User: The target is a bacterial thioredoxin family protein, or possibly one domain of it.

Target sequence: MSLAVIKFSSEECGICHKMSFYDKKVAEELGLEFIDVKMQDTTAYRKYRKILLTQYPDKSEMGWPTYIICNSPEGEFQIVGEVKGGHPKGEFRSRLQEVLDSTGNQN

Starting minibinder sequence: QLNIKFKSKEEEILFRKFFNERFYPGGLTMETLTEEDDEITEQSIYETFYEVFKKRQKRLKELQ

Computed backbone of the complex, before any changes:
């Protein structure tokens, strides 16, 4: 089972761009696939938003950036964690690790 | 000193406004970012935002 991070972002979002210096690298170092969906790419953004809102309708008021950690992002989508907002590199890594720790023991 | 070749003085003025409005809010300061990784420099931050700015200006033009 592989986990992915879906970054919901916008080209207008300064914090999103600041995070881009390290967010993908950190996620990949932790073994996560990284998918950045920008609001301006309406096809991809609507696709992932629809999947998200089908299961979590209260996310209709989601800010940028929002990182959704999930399994099977293209199939049986299941959210296992969330990181809201931008964070320094070390803190971002720690927040992703906490999600992985909470989901890493299947037995 | 920015090493960005602006198309005009008008573009430079618009970019500096774009940068100031998007970079400074929300924490993650120039100092914080440059201390996170020695490959992240002030010049690289300005260049990244300039590429974003250019893409935005193109998109806005296409919407007209």
């Amino acid at each position: 089972m592989s986990l992915a991070v879906i970054k919901f972002s916008s080209e207008e979002c300064g914090i999103c761009h600041k995070m881009s210096f390290y967010d993908k690298k950190v996620a990949e170092e932790l073994g996560l696939e990284f998918i950045d969906v920008k609001m301006q790419d309406t096809t991809a953004y609507r696709k992932y938003r629809k999947i998200l809102l089908t299961q979590y309708p209260d996310k209709s008021e989601m800010g940028w950036p929002t990182y959704i950690i999930c399994n099977s992002p293209e199939g049986e989508f299941q959210i296992v964690g969330e990181v809201k907002g931008g964070h320094p590199k070390g803190e971002f890594r720690s927040r992703l690790q906490e999600v992985l720790d909470s989901t890493g023991n299947q037995n | 000193q920015l090493n960005i070749k602006f198309k005009s003085k008008e573009e430079e003025i618009l970019f500096r406004k774009f940068f100031n409005e998007r970079f400074y809010p929300g924490g993650l300061t120039m100092e914080t970012l440059t201390e996170e990784d020695d490959e992240i420099t002030e010049q690289s931050i300005y260049e990244t935002f300039y590429e974003v700015f250019k893409k935005r200006q193109k998109r806005l033009k296409e919407l007209q």

Expert: All structures here, and all judgments of whether binding rises, falls or holds, are computed rather than measured.

User: What happens in the first trial, with F23L+P25G+E36G+F49N in the binder?

Expert: It ranks far worse than the starting design, which remains the parent, the best design so far. In the parent, binder F23 and P25 make backbone hydrogen bonds to target K18, and F23 also packs against it. Binder E36 holds target K89, and binder F49 rests on target H17. The variant has no reliably predicted placement, so no single replacement can be blamed.

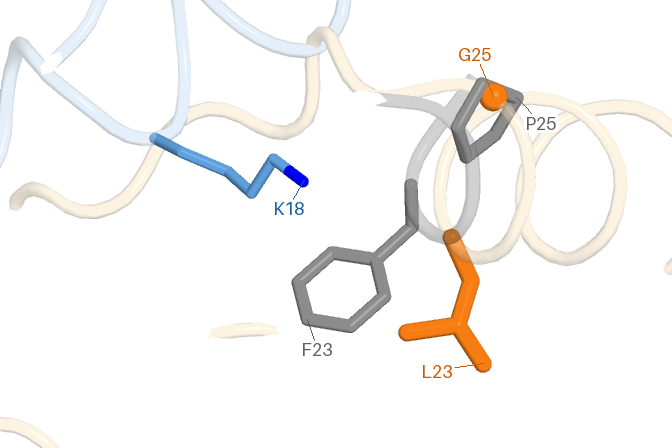
F23L and P25G near target K18, overlaid on the parent's pose, with old side chains gray, new ones orange and target residues blue. In every panel, a dashed line is a polar contact in that particular model; the text follows the consensus of the predictions, so the two can differ.

User: How about F23Y+L28R+F49Y+K55R?

Expert: This also ranks far worse and is dropped. The parent's loop residue L28 lies against target K18, M19, G86, H87 and P88, while its K55 forms a salt bridge with target E11. Burying arginine in leucine's place could be costly, but both phenylalanines change too, and without a trustworthy pose the cause stays open.

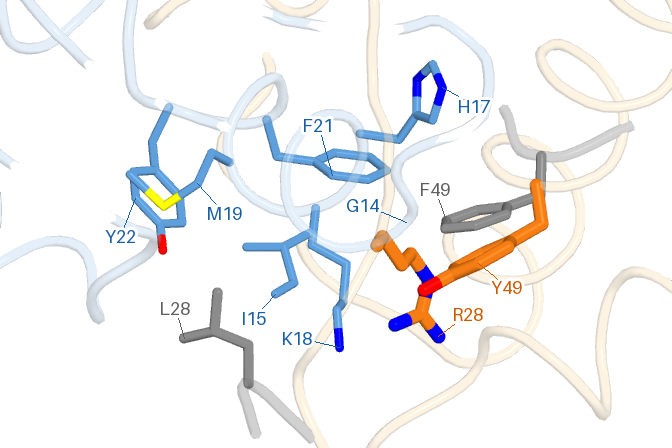
L28R and F49Y superimposed on the parent's pose, with target residues including H17, K18 and M19.

User: And F49Q alone?

Expert: It is expected to be a far weaker binder, so F49 stays. That ring, on the binder's third helix, packs against target H17, and with glutamine no convincing complex emerges. A flexible, polar side chain probably cannot replace the broad nonpolar surface, which may also support the binder's fold.

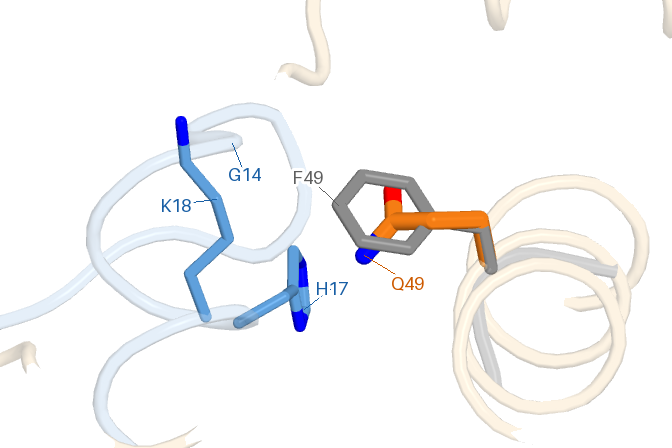
F49Q laid onto the parent's pose beside target G14, H17 and K18.

User: What does R56M do?

Expert: The modelled interaction gets far weaker, and the parent is unchanged. Binder R56, further along the third helix, both packs against target E12 and forms a salt bridge with it. Methionine is long but uncharged, and the variant's placement becomes uncertain. That suggests the positive charge matters here.

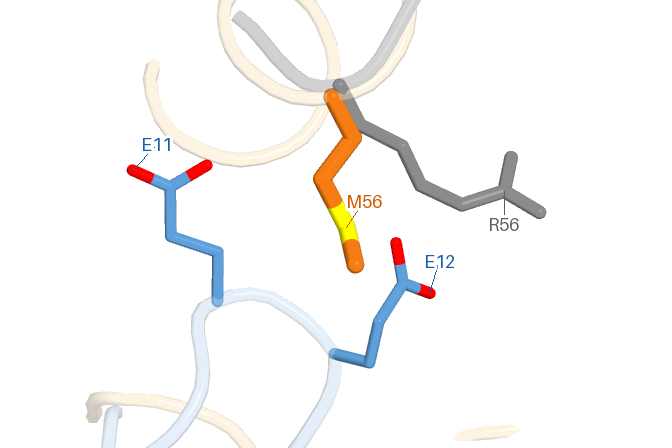
R56M overlaid on the parent's pose near target E11 and E12.

User: What about T34L, in the second helix?

Expert: It ranks better and becomes the parent. Neither threonine nor leucine makes steady contact with the target, though binder R22 gains a hydrogen bond to the backbone of target E12. Leucine favors helices more than threonine does, so it may steady the binder, but that is an inference.

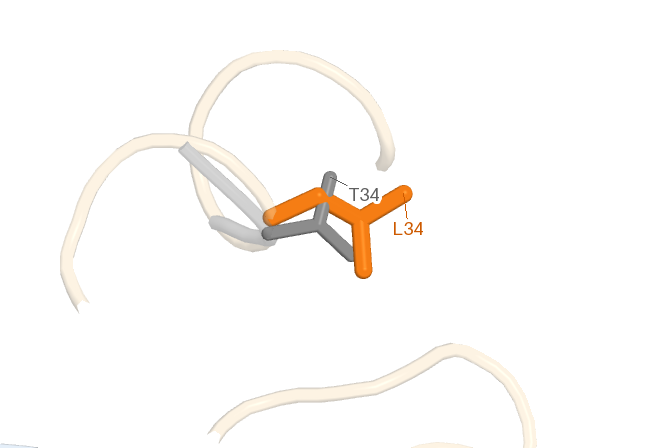
T34L, with no target residue close enough to be drawn.

User: How does P25L+L28Q+R56W+R59K fare?

Expert: It ranks far lower and is discarded. In the parent, the backbones of P25 and L28 hydrogen-bond to target K18, R56 pairs with target E12, and R59 pairs with target E11 while touching target Q40. The variant has no dependable pose. Removing the charge at 56 is a suspect, given R56M, but so is making position 28 polar.

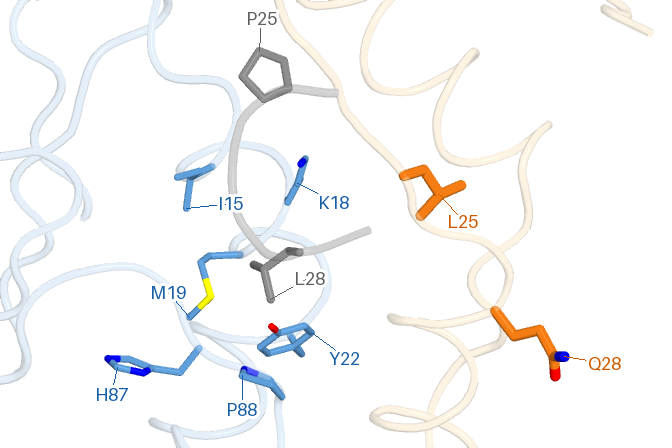
L28Q and P25L placed on the parent's pose, with target residues including K18, M19, H87 and P88.

User: And P25S+E36K+F49E+K55P?

Expert: This is expected to be a far weaker binder, and the parent stands. Its F49 covers target G14, H17 and K18, a snug site for a charged glutamate to enter. Proline at 55 removes the partner of target E11 and could disrupt the third helix. With no credible complex predicted, these effects cannot be separated from those at 25 and 36.

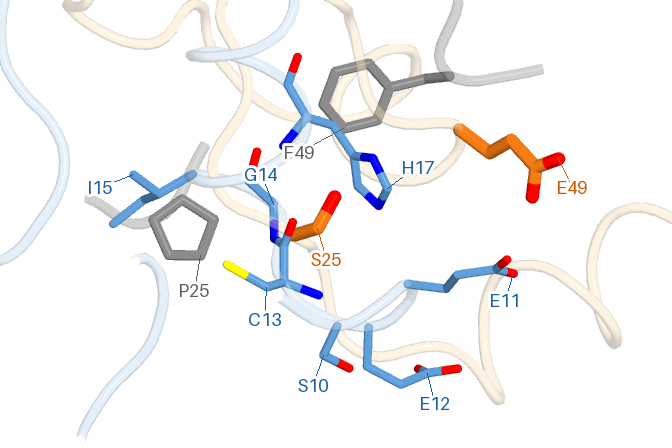
F49E and P25S overlaid on the parent's pose, with target residues including E12, G14 and H17.

User: What if E36K is made by itself?

Expert: It ranks worse and is not kept. Binder E36, in the second helix, packs against target Y22 and K89 and hydrogen-bonds to the K89 backbone. Lysine keeps no steady contact, plausibly because it cannot accept that bond and is repelled by K89. Binder G27 gains a backbone hydrogen bond to target K18, which evidently does not compensate.

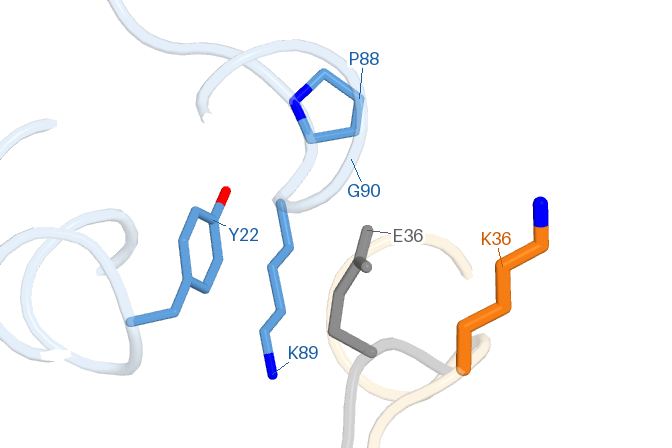
E36K beside target Y22, P88, K89 and G90.

User: What comes of P25Q?

Expert: It ranks about the same, so the parent keeps proline. This loop position reaches target K18 through a backbone hydrogen bond, and glutamine preserves it. A contact made by the main chain can leave some freedom in the choice of side chain.

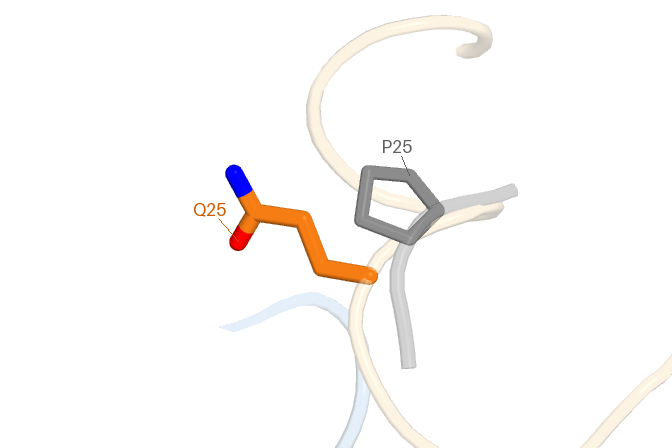
P25Q, with no target residue near enough to appear.

User: And R22F, in the first helix?

Expert: The modelled interaction is essentially unchanged, and R22 stays. Arginine forms a salt bridge with target E12 and a hydrogen bond to its backbone. Phenylalanine instead lies against target E12, C13, G14 and H17, while binder R59 loses touch with target Q40. The new packing appears to roughly offset the losses.

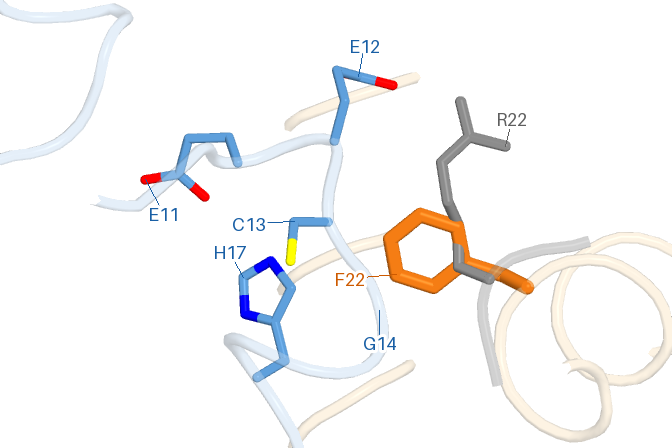
R22F with target E11, E12, C13, G14 and H17.

User: What does F23Y do on its own?

Expert: It ranks lower, so phenylalanine is retained. Tyrosine keeps both the packing and the backbone hydrogen bond to target K18. However, binder P25 loses its bond to K18, and binder R22 loses its bond to the backbone of target E12. The added hydroxyl may nudge these neighbors out of position.

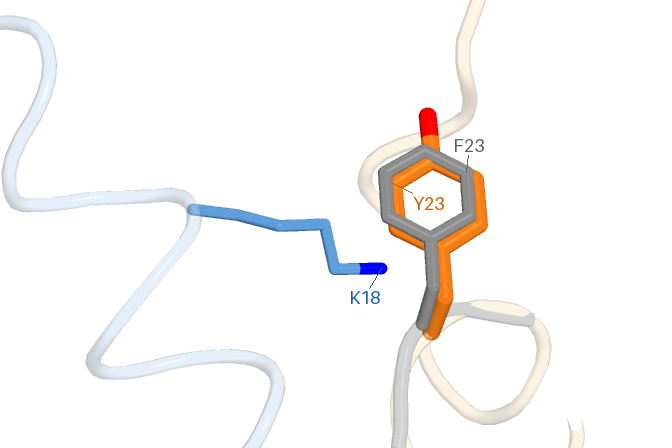
F23Y next to target K18.

User: How about E36Q?

Expert: This is expected to be a stronger binder, and it takes over as parent. Glutamine keeps the packing against target Y22 and K89 and the hydrogen bond to the K89 backbone, and it adds contact with target P88. Meanwhile, binder G27 replaces P25 in bonding to target K18. A neutral amide may settle against this partly nonpolar patch more easily than a carboxylate.

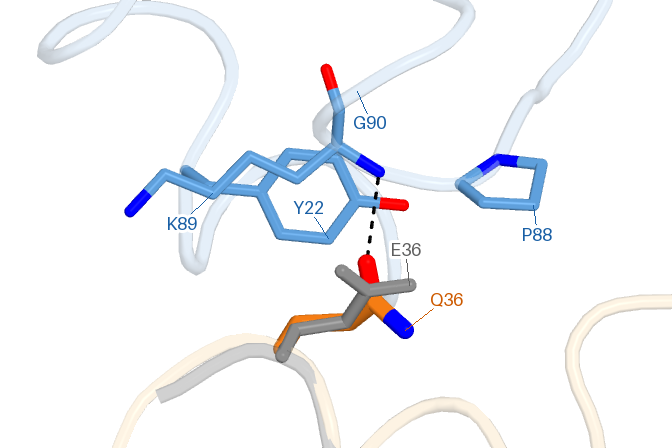
E36Q alongside target Y22, P88, K89 and G90.

User: What happens with L33W?

Expert: The modelled interaction gets far weaker, and the replacement is rejected. Binder L33, in the second helix, is among the side chains packed around target K18. With tryptophan, the binder has no well-defined position on the target. The bulky ring probably overfills a space that suits leucine.

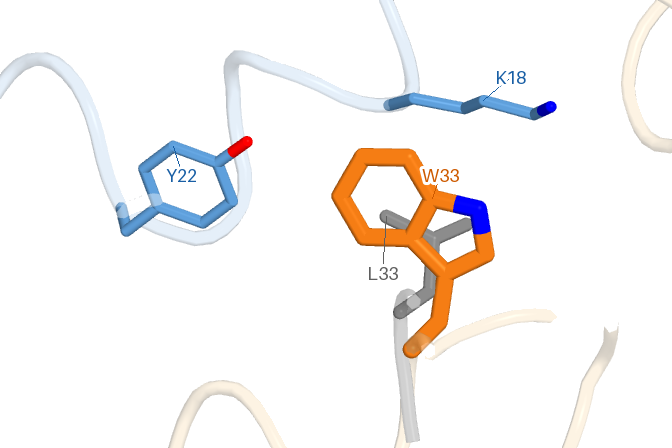
L33W superimposed on the parent's pose near target K18 and Y22.

User: And F6Y?

Expert: It ranks higher and is carried forward as the parent. Position 6 lies in a binder loop, and neither ring touches the target steadily. The contacts do not explain this gain.

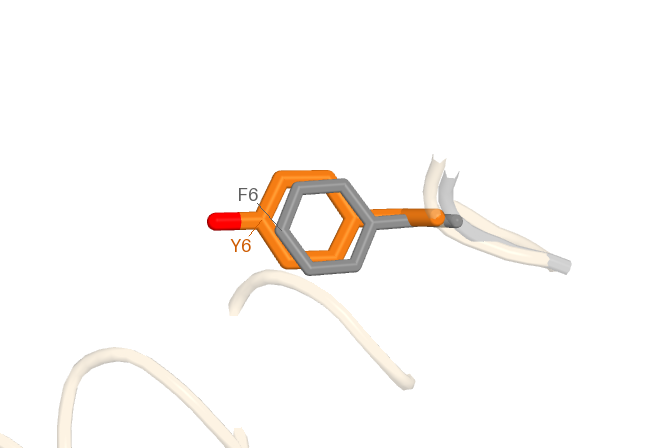
F6Y, with no target residue within drawing range.

User: What does Q36E do in this parent?

Expert: It ranks worse, so Q36 remains. Glutamate still packs against target K89 and bonds to its backbone, but it loses glutamine's contacts with target Y22 and P88. This agrees with the earlier comparison: despite the nearby lysine, the predictions prefer a neutral amide to either charge tried.

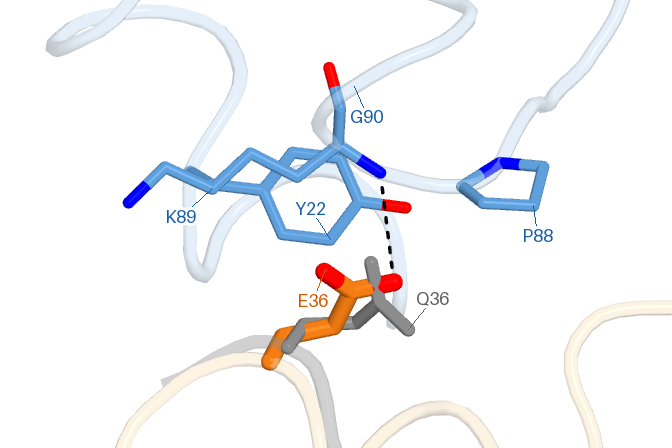
Q36E near target Y22, P88, K89 and G90.

User: How does T48V+V52A+R56K+E62L turn out?

Expert: The modelled interaction gets stronger, and all four third-helix replacements enter the parent. V48 keeps threonine's contact with target F21 and adds target H17. The smaller A52 still touches H17 but no longer reaches target E11. K56 preserves the packing and salt bridge with target E12, and position 62 has no steady contact before or after. Binder K55 also takes over from R59 in pairing with E11. A better nonpolar fit around H17 and F21 is plausible, but no replacement can be credited individually.

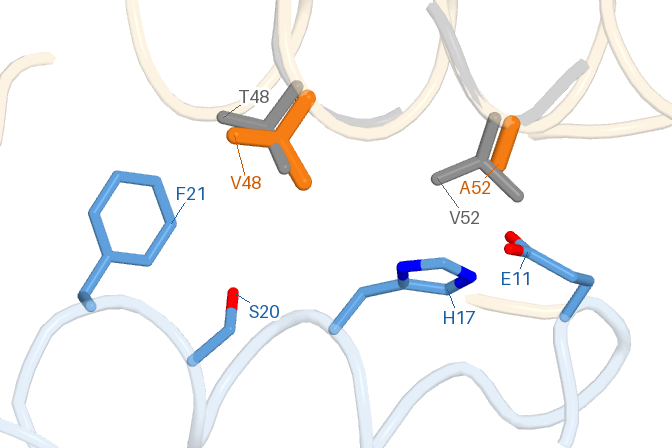
T48V and V52A with target E11, H17, S20 and F21.

User: What about K55H?

Expert: It is expected to be a weaker binder, so lysine stays. Binder K55 forms a salt bridge with target E11, whereas histidine only grazes that residue. Being shorter and mostly uncharged at neutral pH, it probably lacks both the reach and the attraction.

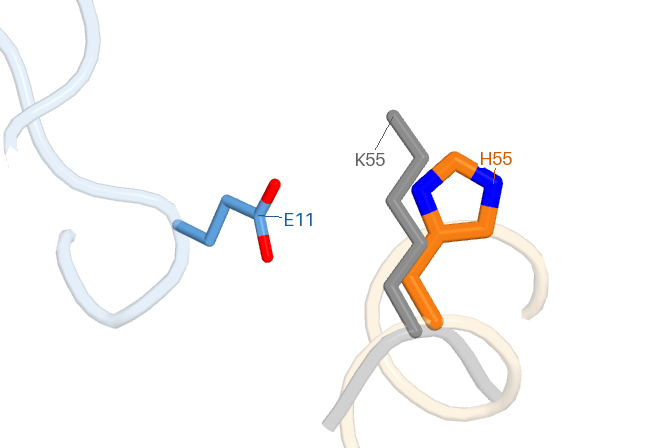
K55H beside target E11.

User: And D37K?

Expert: It ranks far worse and is set aside. Binder D37, in the loop after the second helix, forms salt bridges with target K25 and K89. Lysine makes no steady contact, and the binder shifts on the target. Its Q36 loses target P88 and the bond to the K89 backbone, and its V48 loses target H17. Repulsion between the lysines likely drives the shift.

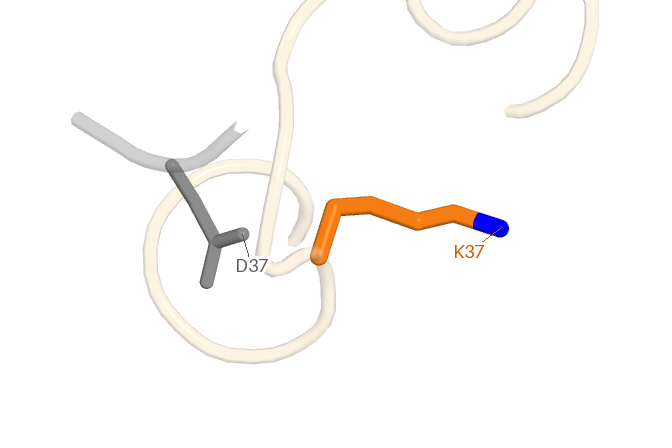
D37K with the old binder laid onto the new pose and no target residue close enough to be drawn.

User: Which design is best overall?

Expert: The one carrying F6Y+T34L+E36Q+T48V+V52A+R56K+E62L. It ranks far better than the start and has a confidently predicted interface, though whether it really binds is unknown.

Final sequence: QLNIKYKSKEEEILFRKFFNERFYPGGLTMETLLEQDDEITEQSIYEVFYEAFKKKQKRLKLLQ

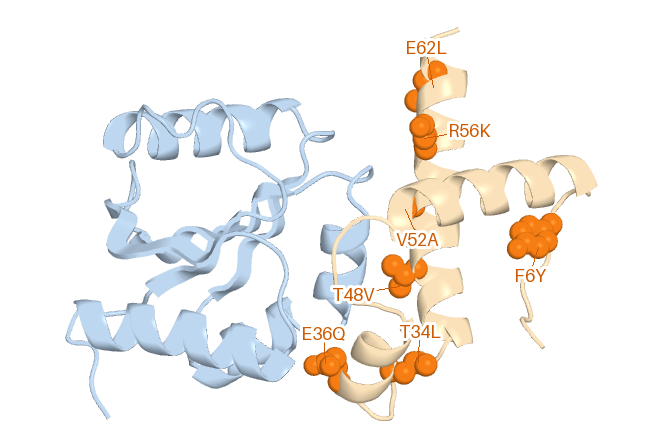
The final complex, with the target pale blue, the binder pale orange and side chains that differ from the start as orange spheres.

User: What does this target want from a binder?

Expert: The predictions favor a nonpolar center with matching charges on either side. Target K18 is enclosed by binder F23, L28, L33 and F49 and hydrogen-bonded by the backbone at 23, 27 and 28. Beside it, binder V48, F49 and A52 cover target H17, while I40, S44, I45 and V48 meet target F21. The fit looks tight: phenylalanine is preferred to tyrosine at 23 and to glutamine at 49, and leucine to tryptophan at 33.

On one side, target E11 and E12 favor long, positive side chains, supplied by binder K55, K56 and R59. Binder R22 joins them, though phenylalanine ranks similarly there. On the other side, target K25 and K89 favor an acid at binder 37, while 36 does best with a neutral amide that can bond to the K89 backbone.

The predictions argue against lysine at 36 or 37, removing the positive charge at 55 or 56, and adding bulk or polarity to the side chains around target K18. Position 25 tolerates glutamine, and the gains at 6 and 34 show that positions without steady target contact are also worth exploring.